# Changing a nanobody against a Conchiformibius HAD family hydrolase

The target is a HAD family hydrolase from Conchiformibius.

Target sequence: MIIFLDFDGVLHPNLALRQGSRLWQQLPVFTTFLSQKEWADCAVVVSSSWRIGRDLAQLQTVFPPDLRPRIIGTTPILHTHNRTRGSRQREIECWLRDFAYPADAWLALDDTAWYFDEHCPHLFLCNGQTGLIHADLPRLHAQLHTLSAKPLP

Starting nanobody, numbered sequentially along the chain: QVQLQESGGGLVQAGGSLKLSCTASGLISSINSMGWFRQIARKKREFVASILTSTGSTNYLDSVKGRFIISRDDAKNTLYLQMNSLKPEDTAVYYCAATEYGVPLPSEKFYSYWGQGTQVTVSS

Co-folded model of the target and the binder:
Amino acid sequence: MIIFLDFDGVLHPNLALRQGSRLWQQLPVFTTFLSQKEWADCAVVVSSSWRIGRDLAQLQTVFPPDLRPRIIGTTPILHTHNRTRGSRQREIECWLRDFAYPADAWLALDDTAWYFDEHCPHLFLCNGQTGLIHADLPRLHAQLHTLSAKPLP
Amino acid sequence: QVQLQESGGGLVQAGGSLKLSCTASGLISSINSMGWFRQIARKKREFVASILTSTGSTNYLDSVKGRFIISRDDAKNTLYLQMNSLKPEDTAVYYCAATEYGVPLPSEKFYSYWGQGTQVTVSS
């Protein structure tokens, strides 16, 4: 299972980005989820615009040291100045193809539905005004179980 | 800085069993996952199985699931692949591989360290 992770509107509210303060305030919600034994096999690929101009090692420093080995890459940068519906989903699908991953064994954590196909079953849509919150986690777990075809505990 | 050495390949009849070994040496503290890949003829390497060094969590290629068992002996720094109910389509060169990433990874692009390979031939 691959989690394609956006930063803005997921790991912090979008307002935090505009003001340049209190970045990463929702990171503990994501790292608590990612640290569960049930999800120890989940890899993370960065799909955020934060990947532009940064290498993987720089992006990994956002995360606690014990989780950095699970941050394994970034999606390709495709003609980003011409964003269209599904444009981020196309970048994700390119990554999956390039690394020979199953086309259906992934989830995106993102706050922007426009970047995905309408009703995309792989999208977990975060509220960009809050980022990922603890109240989201039961729904996130349920969707991951559906996508992984694993039985619920 | 990490050397991997495979052994245990050979010729076996269909339905038979074979156990591969891979001994790791050098700076092994940097290794967070190990796995087996196989290569048929001139095709790209295919993921077979992996194991996380911290949790012992395993992953398998669907076509070998239930027939192959990956395991590790921490004291000997040795990775194993027990291959049961072997089929002619399992014939390949089998490679041991290791990575600093701490998740199951099916792409060879994530593995920094490789063994020399060991031939497994399954006769019909």

All structures and binding effects here are computed predictions, and none has been tested in the lab.

## Y to S at position 101

What happens when a small serine replaces this tyrosine in the nanobody's CDR3 loop?

Result: The modelled interaction gets weaker than in the starting design. The binder's Y101 rests against target L56 and I72, whereas the mutant cannot be placed reliably. Serine is probably too short and polar to cover those hydrophobic side chains.

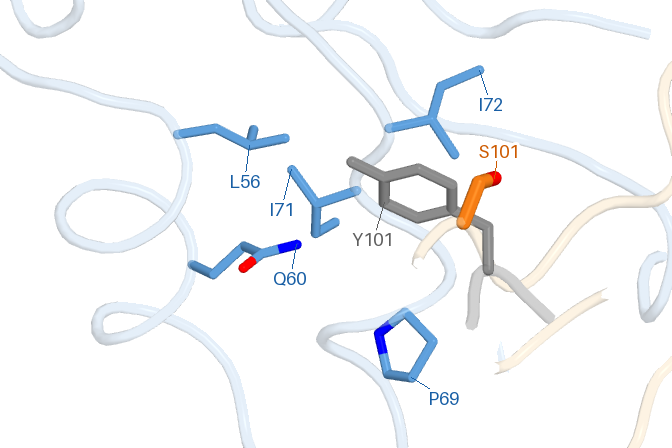
Y to S at position 101 near target L56 and I72, with the old side chain gray, the new one orange and target residues blue. The close-ups each come from a single predicted structure, whose polar contacts are dashed; the text counts only contacts that most of the models share.

## N to A at position 59, F to I at position 110

How does the starting design respond to smaller side chains in CDR2 and CDR3?

Result: The pair weakens the modelled interaction. Binder N59 has no consistent target partner, but F110 nestles against target I72, W95 and F99. Losing that ring is the likelier cause, though the changes come together and the mutant's position is uncertain.

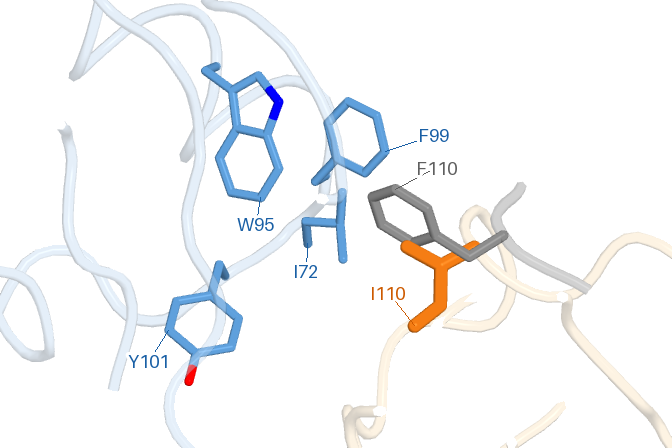
F to I at position 110, beside target I72, W95 and F99.

## F to V at position 110

Can valine stand in for this phenylalanine when nothing else changes?

Result: The modelled interaction is weaker than at the start, and no dependable binding arrangement emerges. Valine is still hydrophobic, so target I72, W95 and F99 seem to need the reach or flat face of a ring as well.

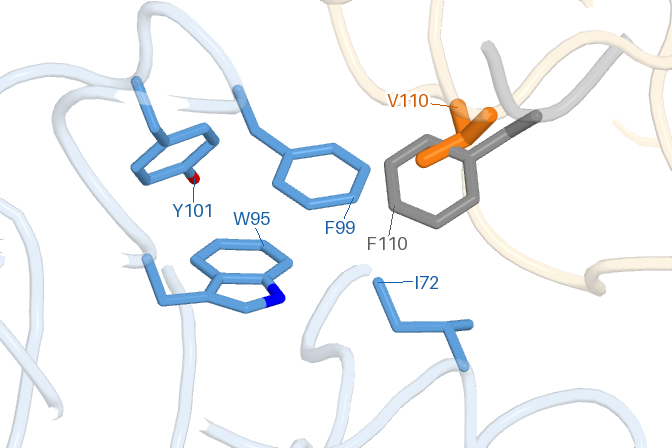
F to V at position 110, with target I72, W95 and F99.

## V to I at position 103, S to N at position 107

What about slightly enlarging two CDR3 residues?

Result: This mutant has a weaker modelled interaction than the starting design. Originally, binder V103 touches target A43 and R70, and binder S107 meets target F99. The mutant's contacts are too uncertain to show which change is responsible.

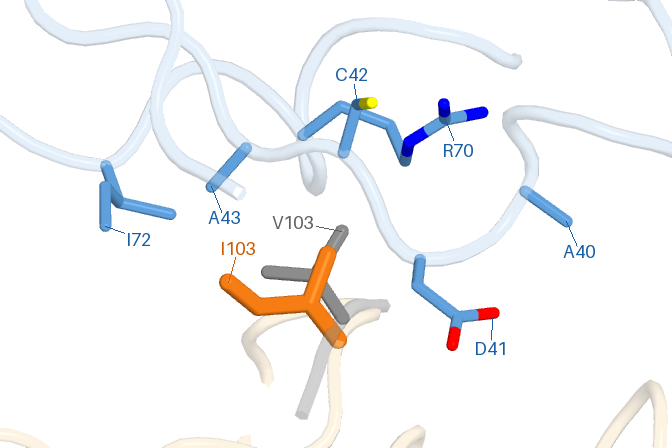
V to I at position 103, near target D41, A43 and R70.

## S to D at position 107

Does a negative charge suit this part of CDR3?

Result: Aspartate makes the modelled interaction weaker, so the starting design stays. Binder S107 lies against target F99, and the mutant has no clear placement. Repulsion from the neighboring target D98 is one possible reason.

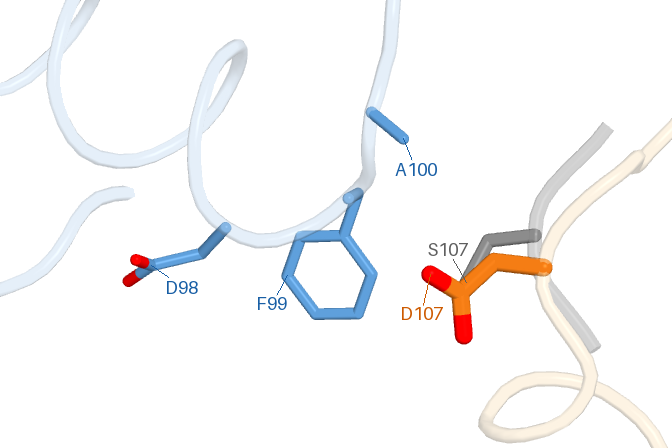
S to D at position 107, beside target D98 and F99.

## Y to F at position 101, G to S at position 102

What if CDR3 loses a tyrosine hydroxyl and the adjacent glycine gains a side chain?

Result: The modelled interaction gets much stronger, and this mutant becomes the best design so far. Binder F101 covers target L56 and I72 as tyrosine does, and S102 keeps glycine's backbone-to-backbone hydrogen bond with target P69.

These unchanged partners don't explain the gain. Phenylalanine may suit the hydrophobic patch better, and serine may stiffen the loop, but neither change is tested alone.

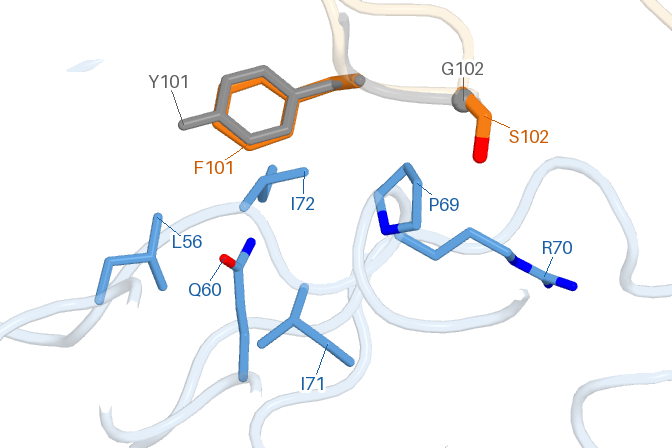
Y to F at position 101 and G to S at position 102, with target L56, P69 and I72.

## F to M at position 101, F to Y at position 110

Can a flexible methionine and a more polar ring replace these CDR3 phenylalanines?

Result: Compared with the best design so far, the modelled interaction is much weaker. Binder F101 normally meets target L56 and I72, while F110 touches target I72, W95, F99 and the target's own Y101. The mutant cannot be positioned with confidence. Methionine may fit less snugly, or the added hydroxyl may be costly to bury.

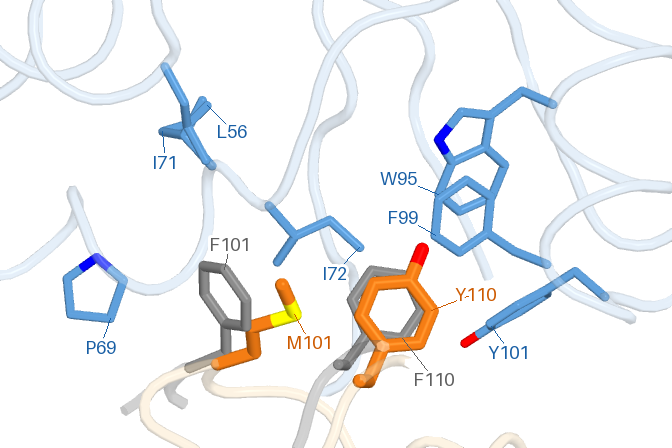
F to M at position 101 and F to Y at position 110, among target L56, I72, W95 and F99.

## V to S at position 103

How does a polar side chain fare in place of this CDR3 valine?

Result: The modelled interaction weakens, and valine stays. Binder V103 sits against target D41, A43 and R70, whereas serine hydrogen bonds to the backbone of D41. Binder S102 also gains contact with target P69. The new interactions apparently do not repay the loss of valine's packing.

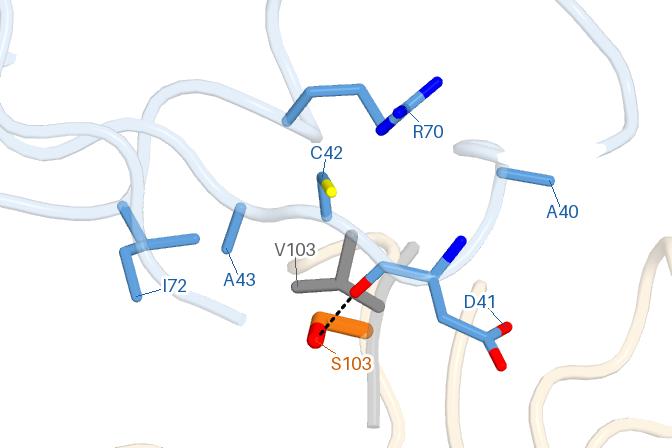
V to S at position 103, near target D41, A43 and R70.

## F to W at position 101, F to L at position 110

What comes of a larger ring at one CDR3 site and no ring at the other?

Result: A much weaker modelled interaction follows, and neither change is kept. The binder's phenylalanines both touch target I72, with target L56 on one side and W95 and F99 on the other. With no trustworthy arrangement for the mutant, crowding by tryptophan and poorer coverage by leucine both remain plausible.

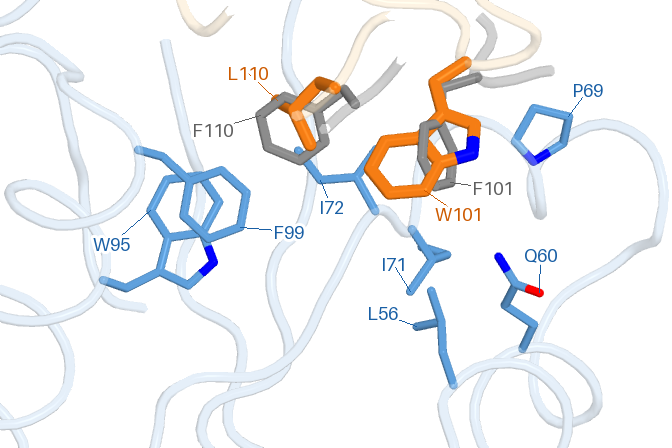
F to W at position 101 and F to L at position 110, with target L56, I72, W95 and F99.

## P to L at position 104, S to N at position 107

What happens when CDR3 gives up a rigid proline and gains an amide?

Result: The modelled interaction gets stronger, and both changes carry forward. Binder P104 touches target D41, while L104 has no regular partner. Binder N107 keeps serine's contact with target F99 and adds a hydrogen bond to the backbone of target D98.

Other contacts shift too. Binder N32 now meets target P69, and S102 leans on target P69 and R70. Binder V103 leaves target A43 and R70, and K109 loses its bond to the target's D98 backbone.

The loop may be settling differently without proline. Asparagine also appears in the weaker mutant carrying I103, so it cannot take the credit alone.

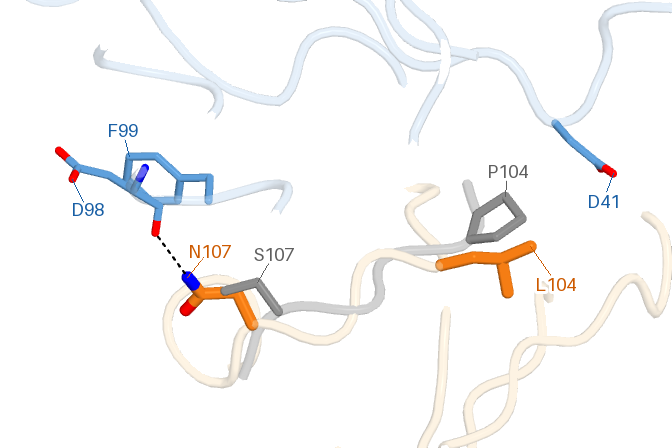
P to L at position 104 and S to N at position 107, with target D41, D98 and F99.

## F to L at position 101, L to S at position 105

How does the updated CDR3 respond to less hydrophobic bulk?

Result: The modelled interaction is weaker than in the best design so far. Binder L101 still reaches target I72 but loses L56. Binder position 105 trades target I2 and A100 for target Y101, which binder F110 also picks up. Reduced hydrophobic coverage at either changed site could explain the decline.

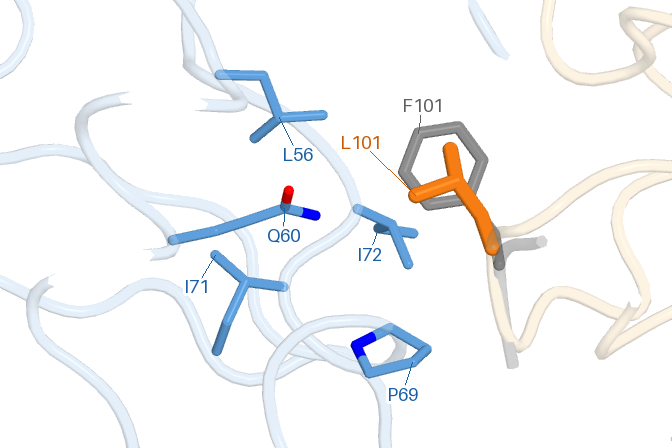
F to L at position 101, beside target L56 and I72.

## F to D at position 101, S to T at position 102

Can this stretch of CDR3 take an acid and a branched side chain?

Result: The modelled interaction weakens sharply, and the pair is dropped. Binder F101 covers target L56 and I72, while S102 bonds to the target's P69 backbone and touches R70. The mutant's placement is unresolved. A charge on the hydrophobic patch is the likely problem, though threonine may contribute.

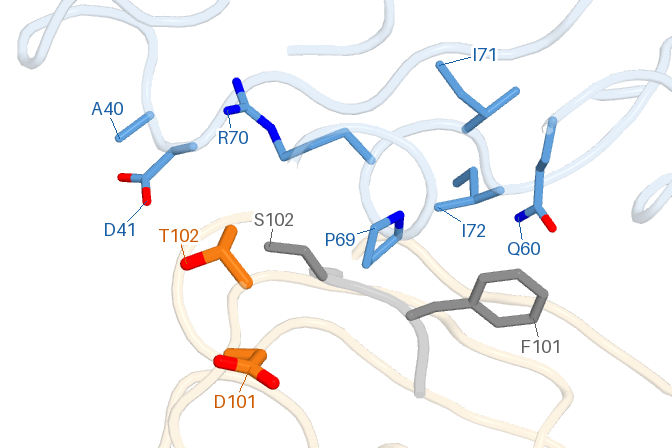
F to D at position 101 and S to T at position 102, near target P69, R70 and I72.

## L to I at position 52, F to A at position 110

What follows from reshaping a CDR2 leucine and trimming a CDR3 ring to a methyl group?

Result: The modelled interaction comes out far weaker than in the best design so far. There, binder L52 touches target D41, and F110 fits against target I72, W95 and F99. The mutant yields no reliable contacts. Alanine probably leaves the ring's space empty, but the effect of I52 cannot be separated.

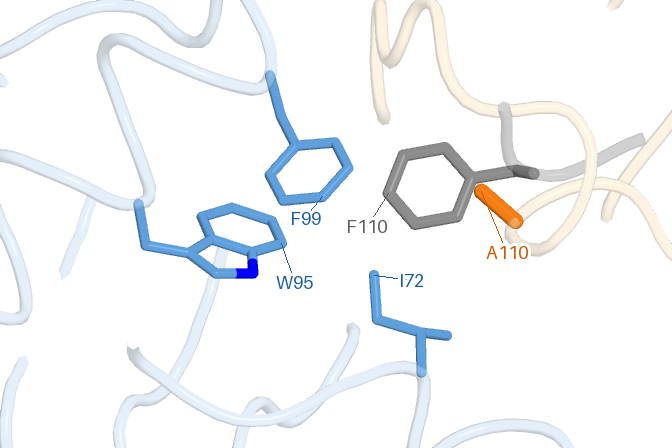
F to A at position 110, facing target I72, W95 and F99.

## N to G at position 107, F to K at position 110

How do glycine and a positive charge fare late in CDR3?

Result: Together they greatly weaken the modelled interaction, so neither stays. Where the mutant sits is unclear. Glycine lacks the amide that binder N107 offers the target's D98 backbone, and lysine's charge seems a poor match for target I72, W95 and F99.

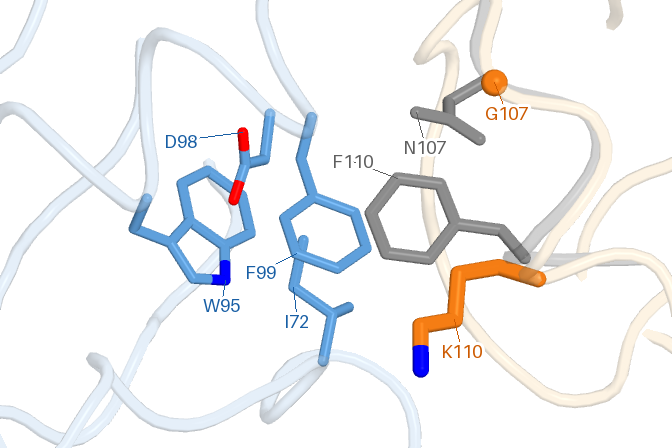
N to G at position 107 and F to K at position 110, overlaid on the earlier design's pose beside target I72, W95, D98 and F99.

## N to Y at position 32

Does an aromatic ring suit this CDR1 position?

Result: Tyrosine strengthens the modelled interaction and joins the best design so far. Both the old and new binder residues touch target P69. Aromatic faces often stack well on proline, so tyrosine may make more of the same contact.

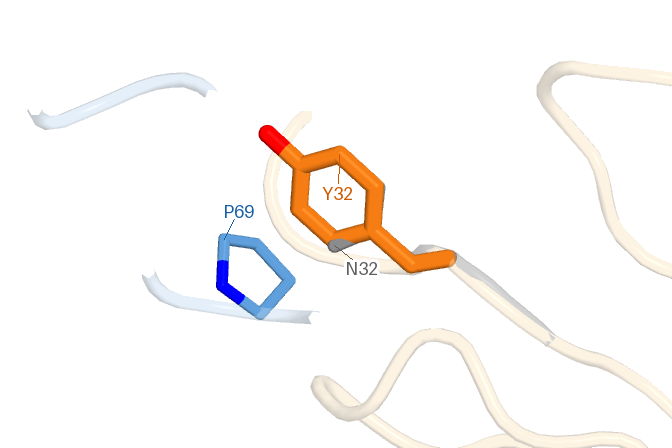
N to Y at position 32, beside target P69.

## P to R at position 106, K to R at position 109

What do two arginines do in CDR3?

Result: The modelled interaction gets weaker, and both are left out. Binder P106 has no lasting contact, whereas R106 reaches target Y101. Binder R109 keeps lysine's contact with target F99 and bonds to the target's D98 backbone, while N107 gains a hydrogen bond to the target's F99 backbone. These added contacts don't explain the decline, which might reflect a floppier loop or partly buried charge.

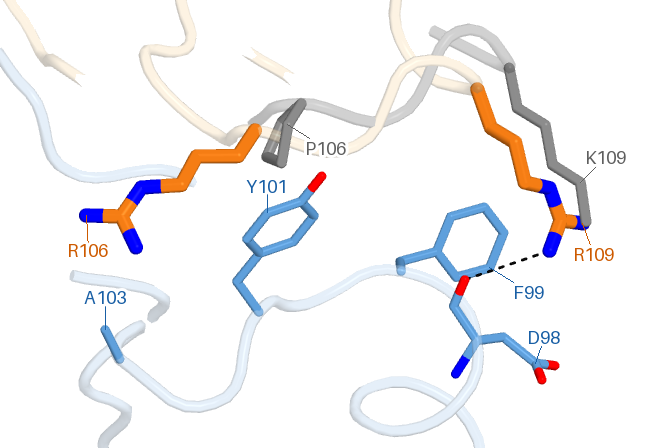
P to R at position 106 and K to R at position 109, with target D98, F99 and Y101.

## What this target wants from a binder

The best design overall carries N to Y at position 32, Y to F at position 101, G to S at position 102, P to L at position 104 and S to N at position 107. Its modelled interaction is much stronger than the starting design's, and its interface is predicted with moderate confidence.

Final sequence: QVQLQESGGGLVQAGGSLKLSCTASGLISSIYSMGWFRQIARKKREFVASILTSTGSTNYLDSVKGRFIISRDDAKNTLYLQMNSLKPEDTAVYYCAATEFSVLLPNEKFYSYWGQGTQVTVSS

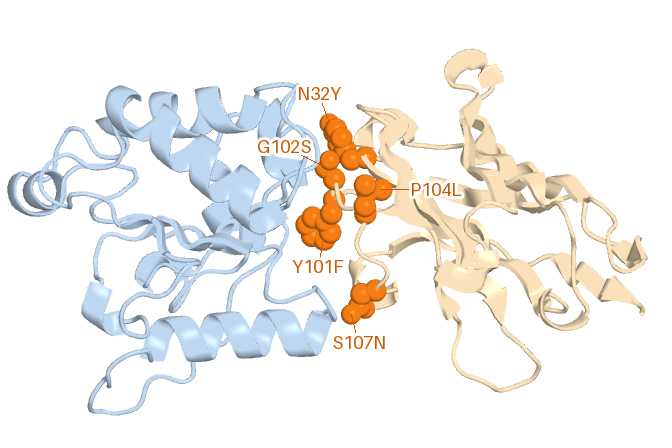
The final complex, with the target pale blue, the binder pale orange and side chains that differ from the start as orange spheres.

The predictions favor two binder phenylalanines around target I72, with F101 also covering target L56 and F110 meeting target W95 and F99. Every mutant that replaces either phenylalanine has a weaker modelled interaction, although most carry a second change.

Around target P69, they favor an aromatic binder Y32 and a small S102 that keeps the backbone hydrogen bond. Binder N107, favored together with L104, bonds to the target's D98 backbone, while K109 lies against target F99. Hydrophobic binder V103 and L105 meet target I72 and I2, respectively. In CDR2, L52 touches target D41, and T55 and S57 hydrogen bond to it.

The predictions argue against small or charged side chains at binder positions 101 and 110, serine at 103, aspartate at 107, and paired arginines at 106 and 109. Overall, they favor keeping the target's hydrophobic surface well covered, and extra hydrogen bonds do not guarantee a stronger modelled interaction.